The site on this four helix bundle protein from Bacteroidota poses a mixed chemical problem. Tryptophans and other nonpolar side chains lie among lysines and arginines, and much of the surface is loop. A binder has to cover the greasy parts while accommodating positive charge and exposed backbone.

Target sequence: MEERSVIKSFRDLEVYQFSFEAAMQIFQMTRNFPKDEMYSLTSQIVRSSRSVPANISEGWAKRKFEGVFKQHLIHALGSCAETTTWLDFAQACEYLENESFEKNRENYKRIGMMLNKLHKRWQSF

Starting minibinder, 91 residues: SSLSDEEYAEFEKETIAQLAKALEAGDDKAMKKIMKKAIKKLGVDDPETRMDLFMAMLVRADDIDDKTRKKMHKKIRKLLKEIQEEEEAEQ

Predicted starting complex, target first:
């Protein structure tokens, strides 16, 4: 039984859970990209999208050190913006249906809002 | 704890409201009592998990301003240390 509100690890953070799922959606989306992009656009968007939950988990592990969690949240925000840029390229290259593009853009807008709230309100131990 | 998501949200909202009222009144004893009730209700024994619990509540609390959030954070951190020390002394 998962206790949604009691946080025992970074995996219990809503922003971690949502950003992990969003990165999986990015991964599935890229399966339809041309193989020519394997080591370029595909590689870049998969890396940046996975960097979001990775920074959240690393920051959480270090949350007791003054300012360290917030630094990682800033890096996660940067990776959100980067992922959005790669989505824009994928759209411009016509690799995405409009619905898929809009859904993934909205996911990263929501993640950014969640990260901003956590960053603004978090206080180190 | 076996609370549903909705029951937890209600409990969290009430807990924050009670803490804010006690903070405004300068009533550290009331604050500590409210915190102990939440700790017992949710079955949180580990000091780090206890701190995470209250920090998450503070982050999610939309009904308090940032000044109150910071004051409450400082007080909760102090009172959690006192609770831990009291529990250790009783062992």
């Amino acid at each position: 039984m998962e206790e949604r509100s009691v946080i025992k690890s970074f995996r219990d953070l809503e922003v971690y859970q949502f950003s992990f799922e969003a990165a999986m959606q990015i991964f599935q989306m890229t399966r339809n990209f041309p193989k020519d992009e394997m080591y370029s656009l595909t590689s870049q968007i998969v890396r940046s999208s996975r960097s979001v939950p990775a920074n959240i988990s690393e920051g959480w592990a270090k949350r007791k050190f003054e300012g360290v969690f917030k630094q990682h949240l800033i890096h996660a925000l940067g990776s959100c913006a980067e992922t959005t840029t790669w989505l824009d390229f994928a759209q411009a290259c016509e690799y995405l249906e409009n619905e898929s593009f809009e859904k993934n853009r909205e996911n990263y807008k929501r993640i950014g809002m969640m990260l901003n709230k956590l960053h603004k309100r978090w206080q180190s131990f | 704890s076996s609370l549903s998501d909705e029951e937890y949200a209600e409990f969290e909202k009430e807990t924050i409201a009670q803490l804010a009222k006690a903070l405004e009144a300068g009533d550290d004893k009331a604050m500590k009592k409210i915190m102990k009730k939440a700790i017992k209700k949710l079955g949180v024994d580990d000091p780090e998990t206890r701190m995470d619990l209250f920090m998450a509540m503070l982050v999610r609390a939309d009904d308090i301003d940032d000044k109150t959030r910071k004051k409450m954070h400082k007080k909760i951190r102090k009172l959690l240390k006192e609770i831990q020390e009291e529990e250790e002394a009783e062992q």

All structures here are predictions, and every verdict on binding is computed from them rather than measured. Each mutant is built on and compared with the working design, the best so far, and its substitutions carry forward only if it is favored.

## Mutant 1: D5N

D5N is predicted to leave binding essentially unchanged. In binder helix 1, Asp5 only grazes target Arg4, whereas Asn5 rests against target Glu3 and hydrogen-bonds to it. Binder Ala56 also meets target Ile7, but these contacts bring no net advantage, and Asp5 stays.

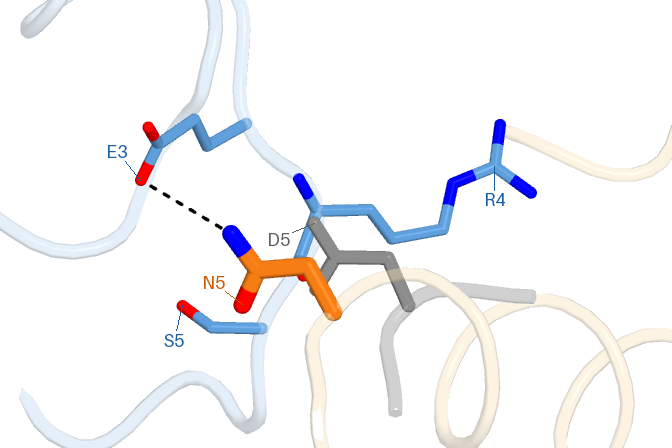
D5N near target Glu3, Arg4 and Ser5, with the old side chain gray, the new one orange and target residues blue. The close-ups each come from a single predicted structure, whose polar contacts are dashed; the text counts only contacts that most of the models share.

## Mutant 2: D5T/M55R/H73E

D5T/M55R/H73E is strongly disfavored by the calculation. In the working design, Met55 in helix 3 lies against target Trp122, and His73 in helix 4 against target Gln123. Putting charges at these contacts may be costly, but the mutant has no reliable docked structure and the substitutions cannot be separated.

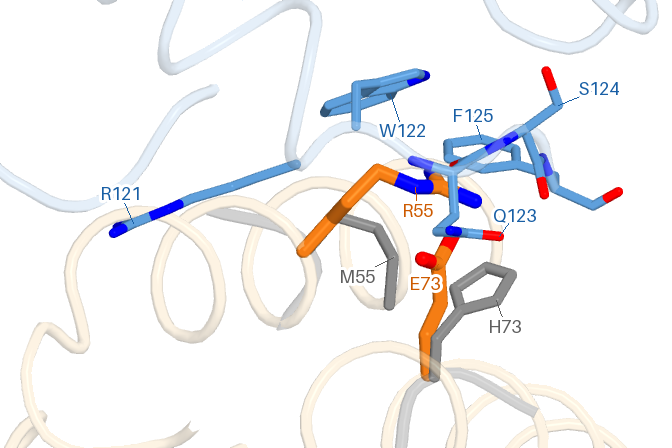
M55R and H73E, overlaid on the earlier pose, beside target residues Arg121 through Phe125.

## Mutant 3: D52K/A56L/D66G

D52K/A56L/D66G gives a large predicted loss. Binder Asp52 and Asp66 form salt bridges to target Arg63 and Lys120, respectively, while binder Ala56 sits at the edge of target Ile7. The mutant's placement is uncertain, but removing both acids and setting a lysine opposite an arginine is a plausible cause.

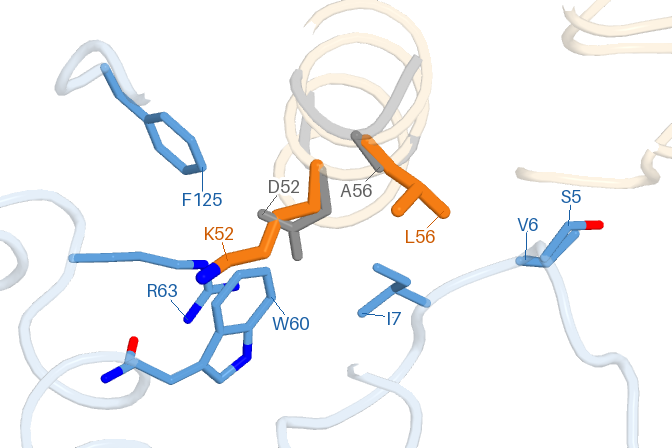
D52K and A56L, superimposed on the earlier pose, with target residues including Ile7, Trp60 and Arg63.

## Mutant 4: V59L

V59L is predicted to impair binding. Val59, in binder helix 3, nestles among target Leu118, Arg121 and Trp122 and makes a backbone hydrogen bond to that arginine. Leucine yields no dependable pose, and its longer side chain may fit this spot poorly.

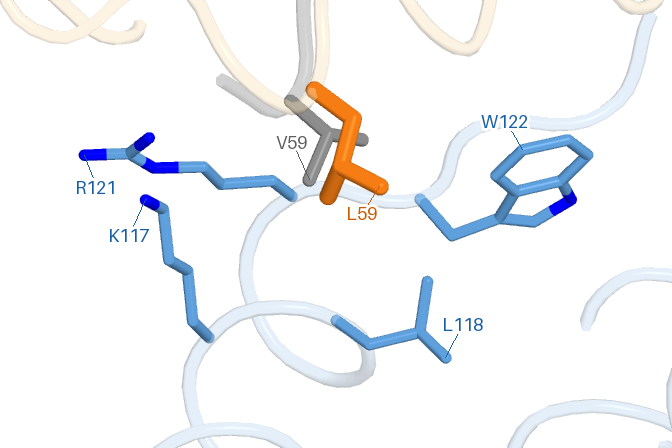
V59L among target Lys117, Leu118, Arg121 and Trp122.

## Mutant 5: R69A

The calculation disfavors R69A. Arg69, in binder helix 4, leans on target Arg121 despite their like charges. Alanine removes any repulsion but also the long side chain, whose packing may matter more. The mutant's geometry is too uncertain to confirm this.

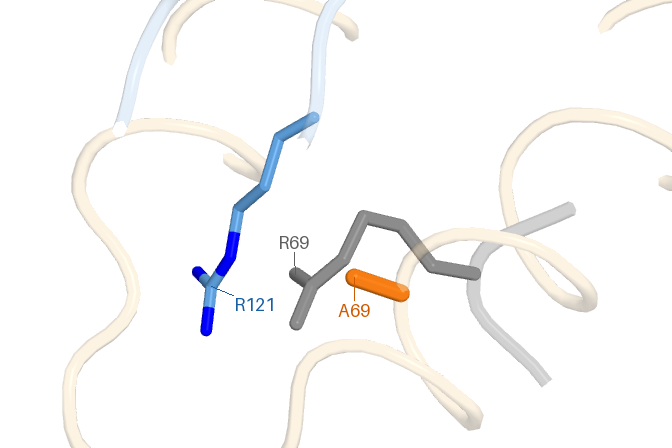
R69A beside target Arg121.

## Mutant 6: E48K/D52Y/D66S

E48K/D52Y/D66S is predicted to destabilize the complex severely. Binder Glu48 lies at the fringe of target Arg63 and Lys64, and the other replaced acids pair with target Arg63 and Lys120. No trustworthy arrangement emerges, perhaps because the binder no longer complements this basic surface.

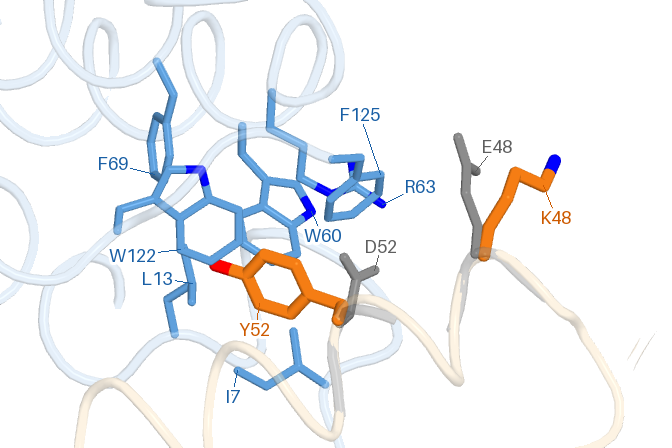
D52Y and E48K, laid over the earlier pose, with target residues including Trp60, Arg63 and Trp122.

## Mutant 7: D5E/R60H

D5E/R60H is computed to be highly unfavorable. Binder Asp5 skims target Arg4, and binder Arg60 in helix 3 only brushes target Ser5, Ile7, Lys117 and Arg121. The mutant cannot be placed with confidence, and such faint contacts do not explain the loss.

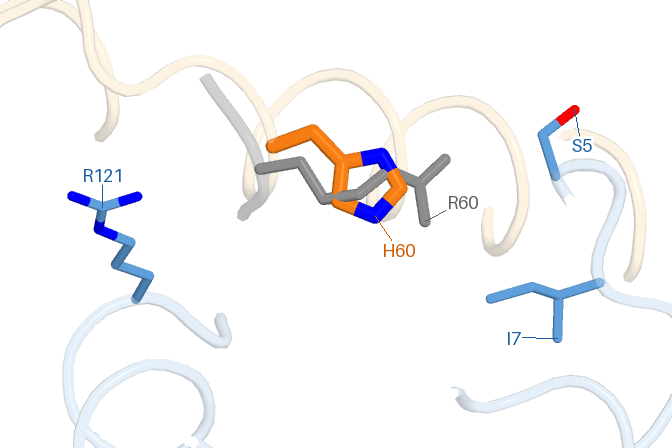
R60H, overlaid on the earlier pose, near target Ser5, Ile7 and Arg121.

## Mutant 8: D5S/M51Q/K70D

D5S/M51Q/K70D gives a large predicted gain and becomes the working design. Where aspartate made little contact, binder Ser5 touches target Glu3 and hydrogen-bonds to the Arg4 backbone. Binder Gln51 keeps methionine's contact with target Phe125, and binder Asp70 replaces lysine's packing against target Gln123 with a hydrogen bond. Binder His73 and Ile76 also close onto target Phe125. A better hold on both ends of the target chain may be responsible, though no single substitution can take the credit.

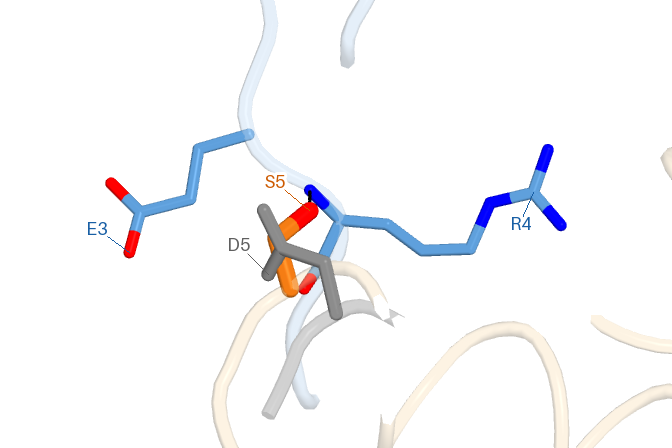
D5S beside target Glu3 and Arg4.

## Mutant 9: D52E

D52E is predicted to impair binding greatly. Asp52, in binder helix 3, sits against target Trp60 while pairing with Arg63. Glutamate preserves the charge and adds just a methylene, yet the docking becomes unreliable, suggesting that side-chain length matters here.

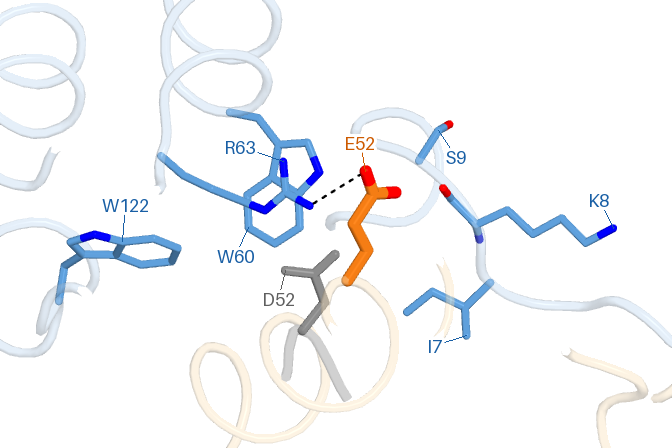
D52E with target residues including Ile7, Trp60, Arg63 and Trp122.

## Mutant 10: R69T/R77I

The calculation strongly disfavors R69T/R77I. In binder helix 4, Thr69 still contacts target Arg121 and Ile77 still contacts target Phe125, but isoleucine cannot make arginine's hydrogen bonds to the backbone of target Ser124 and Phe125. Binder Asp62 also loses its salt bridge to target Arg121. New backbone hydrogen bonds to that arginine from binder Leu58, Ala61 and Ile64 apparently fail to compensate.

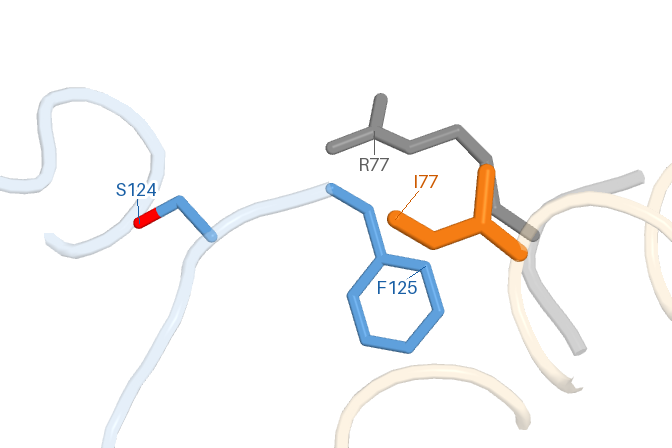
R77I beside target Ser124 and Phe125.

## Mutant 11: A9E/E12Q/D52E

A9E/E12Q/D52E brings a large predicted loss. In binder helix 1, position 9 gives up a marginal contact with target Arg4, and position 12 a salt bridge to it. Binder Ser5 and Arg60 lose interactions with the same arginine, and binder Tyr8 leaves target Val6. Binder Glu52 retains its contacts with target Trp60 and Arg63, but D52E is strongly disfavored alone, so the share due to helix 1 is unclear.

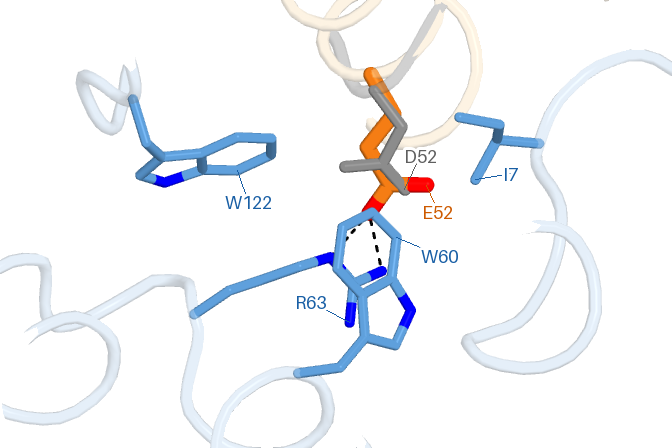
D52E near target Ile7, Trp60, Arg63 and Trp122.

## Mutant 12: A56M/I76M

A56M/I76M is predicted to stabilize the complex, and both substitutions carry forward. Ala56 in binder helix 3 scarcely reaches target Ile7, whereas Met56 extends into the target's nonpolar cluster of Ile7, Leu13, Trp60 and Trp122. Binder Met76 contacts target Phe125 as isoleucine did, and binder Asp52 adds packing against target Arg63. Filling the cluster is the likelier explanation, although A56M is not tested alone.

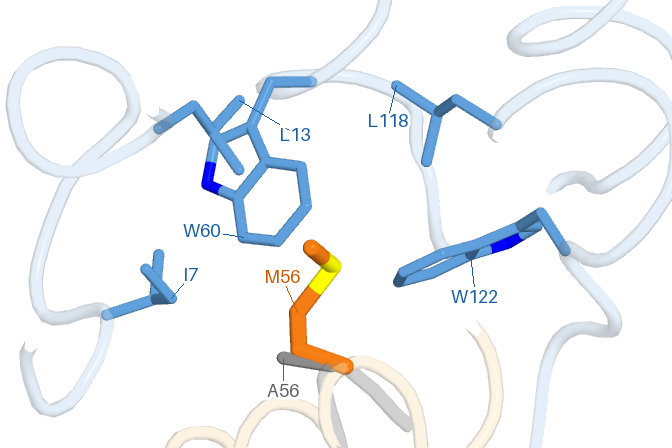
A56M among target Ile7, Leu13, Trp60, Leu118 and Trp122.

## Mutant 13: S5E/E12H

S5E/E12H is computed to be very unfavorable. Binder Ser5 and Glu12 hold target Arg4 by its backbone and its charge, respectively. The mutant docks differently, with its Glu5 lacking a steady partner and its His12 hydrogen-bonded to target Gln123. The Arg4 contacts may therefore help orient helix 1.

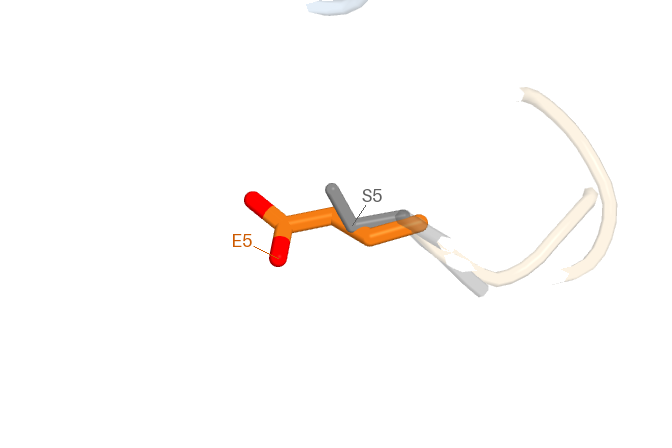
S5E, with the old binder laid onto the new pose and no target residue close enough to draw.

## Mutant 14: D52S/D62E

D52S/D62E comes out as a predicted loss. Binder Ser52 stays against target Trp60 but offers Arg63 a hydrogen bond in place of a salt bridge. In the binder loop, Glu62 preserves aspartate's bridges to target Lys117 and Arg121. The missing charge at position 52 may outweigh new contacts from binder Met56 to target Leu118 and binder Ala61 to target Arg121.

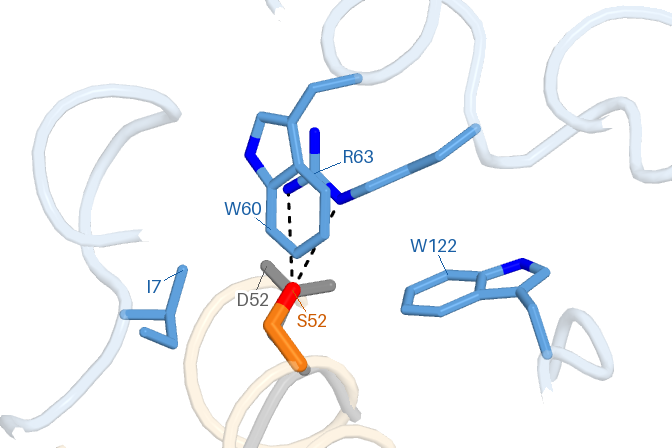
D52S near target Ile7, Trp60, Arg63 and Trp122.

## Mutant 15: H73S/R77V

H73S/R77V is predicted to destabilize the complex greatly. Together, binder His73 and Arg77 cover target Phe125 and hydrogen-bond to the backbone from Gln123 to Phe125. In the mutant's shifted pose, its Ser73 only grazes target Val6, its Val77 has no lasting contact, and its Met76 leaves target Phe125. The shorter side chains seem unable to hold the target's tail.

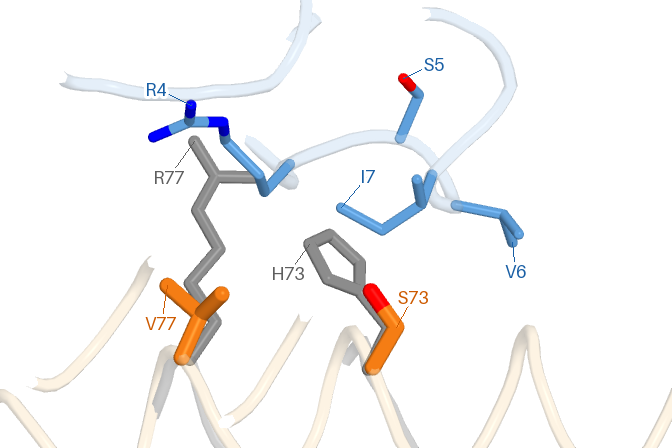
H73S and R77V, with the old binder laid onto the new pose, near target Arg4, Ser5, Val6 and Ile7.

## Mutant 16: L53N

L53N is predicted to improve binding and joins the working design. Leu53 in binder helix 3 has no consistent target partner, whereas Asn53 lies against target Ile7 and hydrogen-bonds to its backbone. Binder Met56 gains target Leu118, while binder Val44 loses target Val6. The amide probably helps by satisfying exposed loop backbone, which a leucine side chain cannot do.

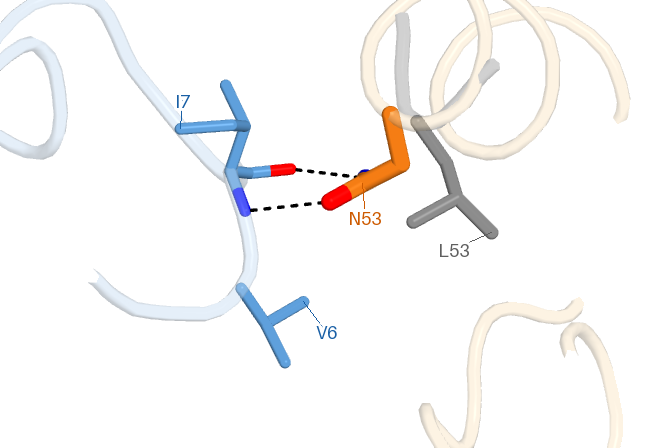
L53N beside target Val6 and Ile7.

## Mutant 17: A61L/D70L

A61L/D70L is disfavored by the calculation. Binder loop position 61 hardly reaches target Arg121 with either side chain. Binder Leu70 trades aspartate's hydrogen bond to target Gln123 for simple packing, and binder Ala9 slips off target Arg4. Together with mutant 8, this suggests that position 70 suits a hydrogen-bond acceptor, though neither mutant isolates it.

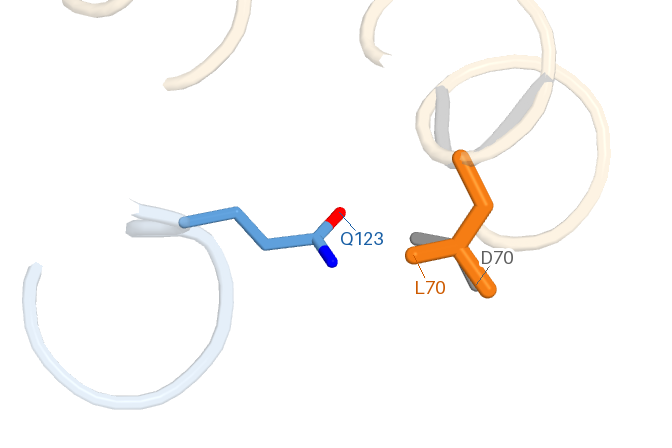
D70L beside target Gln123.

## Mutant 18: V59Y

V59Y is computed to be strongly unfavorable. Binder Tyr59 keeps valine's contacts with target Leu118 and Arg121, including the backbone hydrogen bond, but exchanges target Trp122 for Lys117. Binder Met56 also loses target Leu118. As with leucine, the space appears better suited to compact valine.

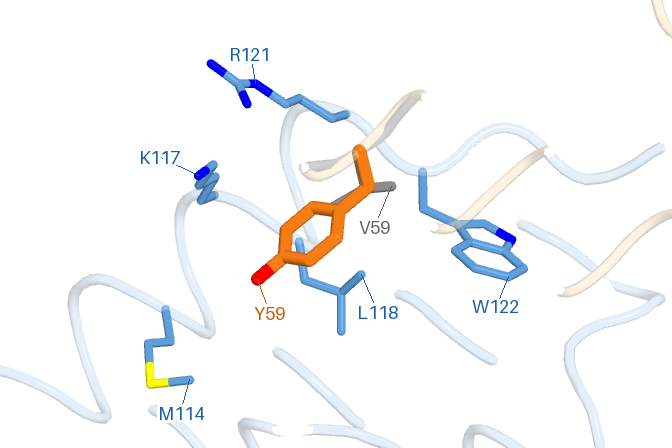
V59Y among target Met114, Lys117, Leu118, Arg121 and Trp122.

## Final design and site preferences

The best design is mutant 16, which carries D5S/M51Q/L53N/A56M/K70D/I76M and represents a large predicted gain over the start.

Final sequence: SSLSSEEYAEFEKETIAQLAKALEAGDDKAMKKIMKKAIKKLGVDDPETRQDNFMMMLVRADDIDDKTRDKMHKKMRKLLKEIQEEEEAEQ

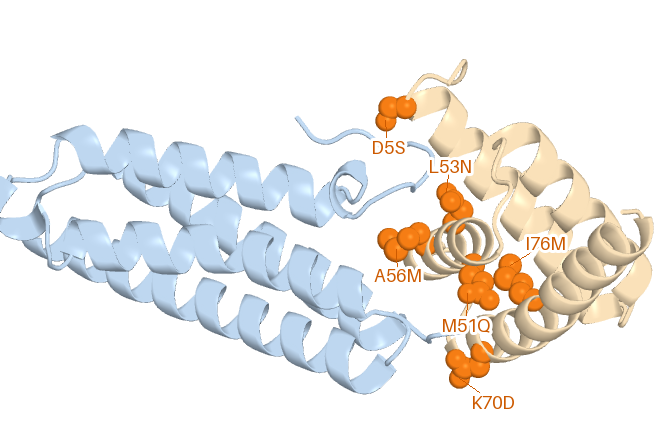
The final complex, with the target pale blue, the binder pale orange and side chains that differ from the start as orange spheres.

The predictions favor a nonpolar center on binder helix 3: Met55 against target Trp122, a long, flexible Met56 reaching the cluster around target Trp60, and a compact Val59 beside target Leu118. Around it they favor acids facing the target's bases, with binder Glu12 at Arg4, a short Asp52 at Arg63, Asp62 at Lys117 and Arg121, and Asp66 at Lys120.

Along the target's loops, they favor hydrogen-bonding side chains. Binder Ser5 and Asn53 engage the N-terminal backbone, while binder Asp70, His73 and Arg77 hold the C-terminal tail. Several of these preferences rest on combined substitutions and remain inferences. The calculations argue against enlarging binder Val59, lengthening Asp52, trimming Arg69, removing or reversing the interface acids, and giving up hydrogen bonds to either end of the target.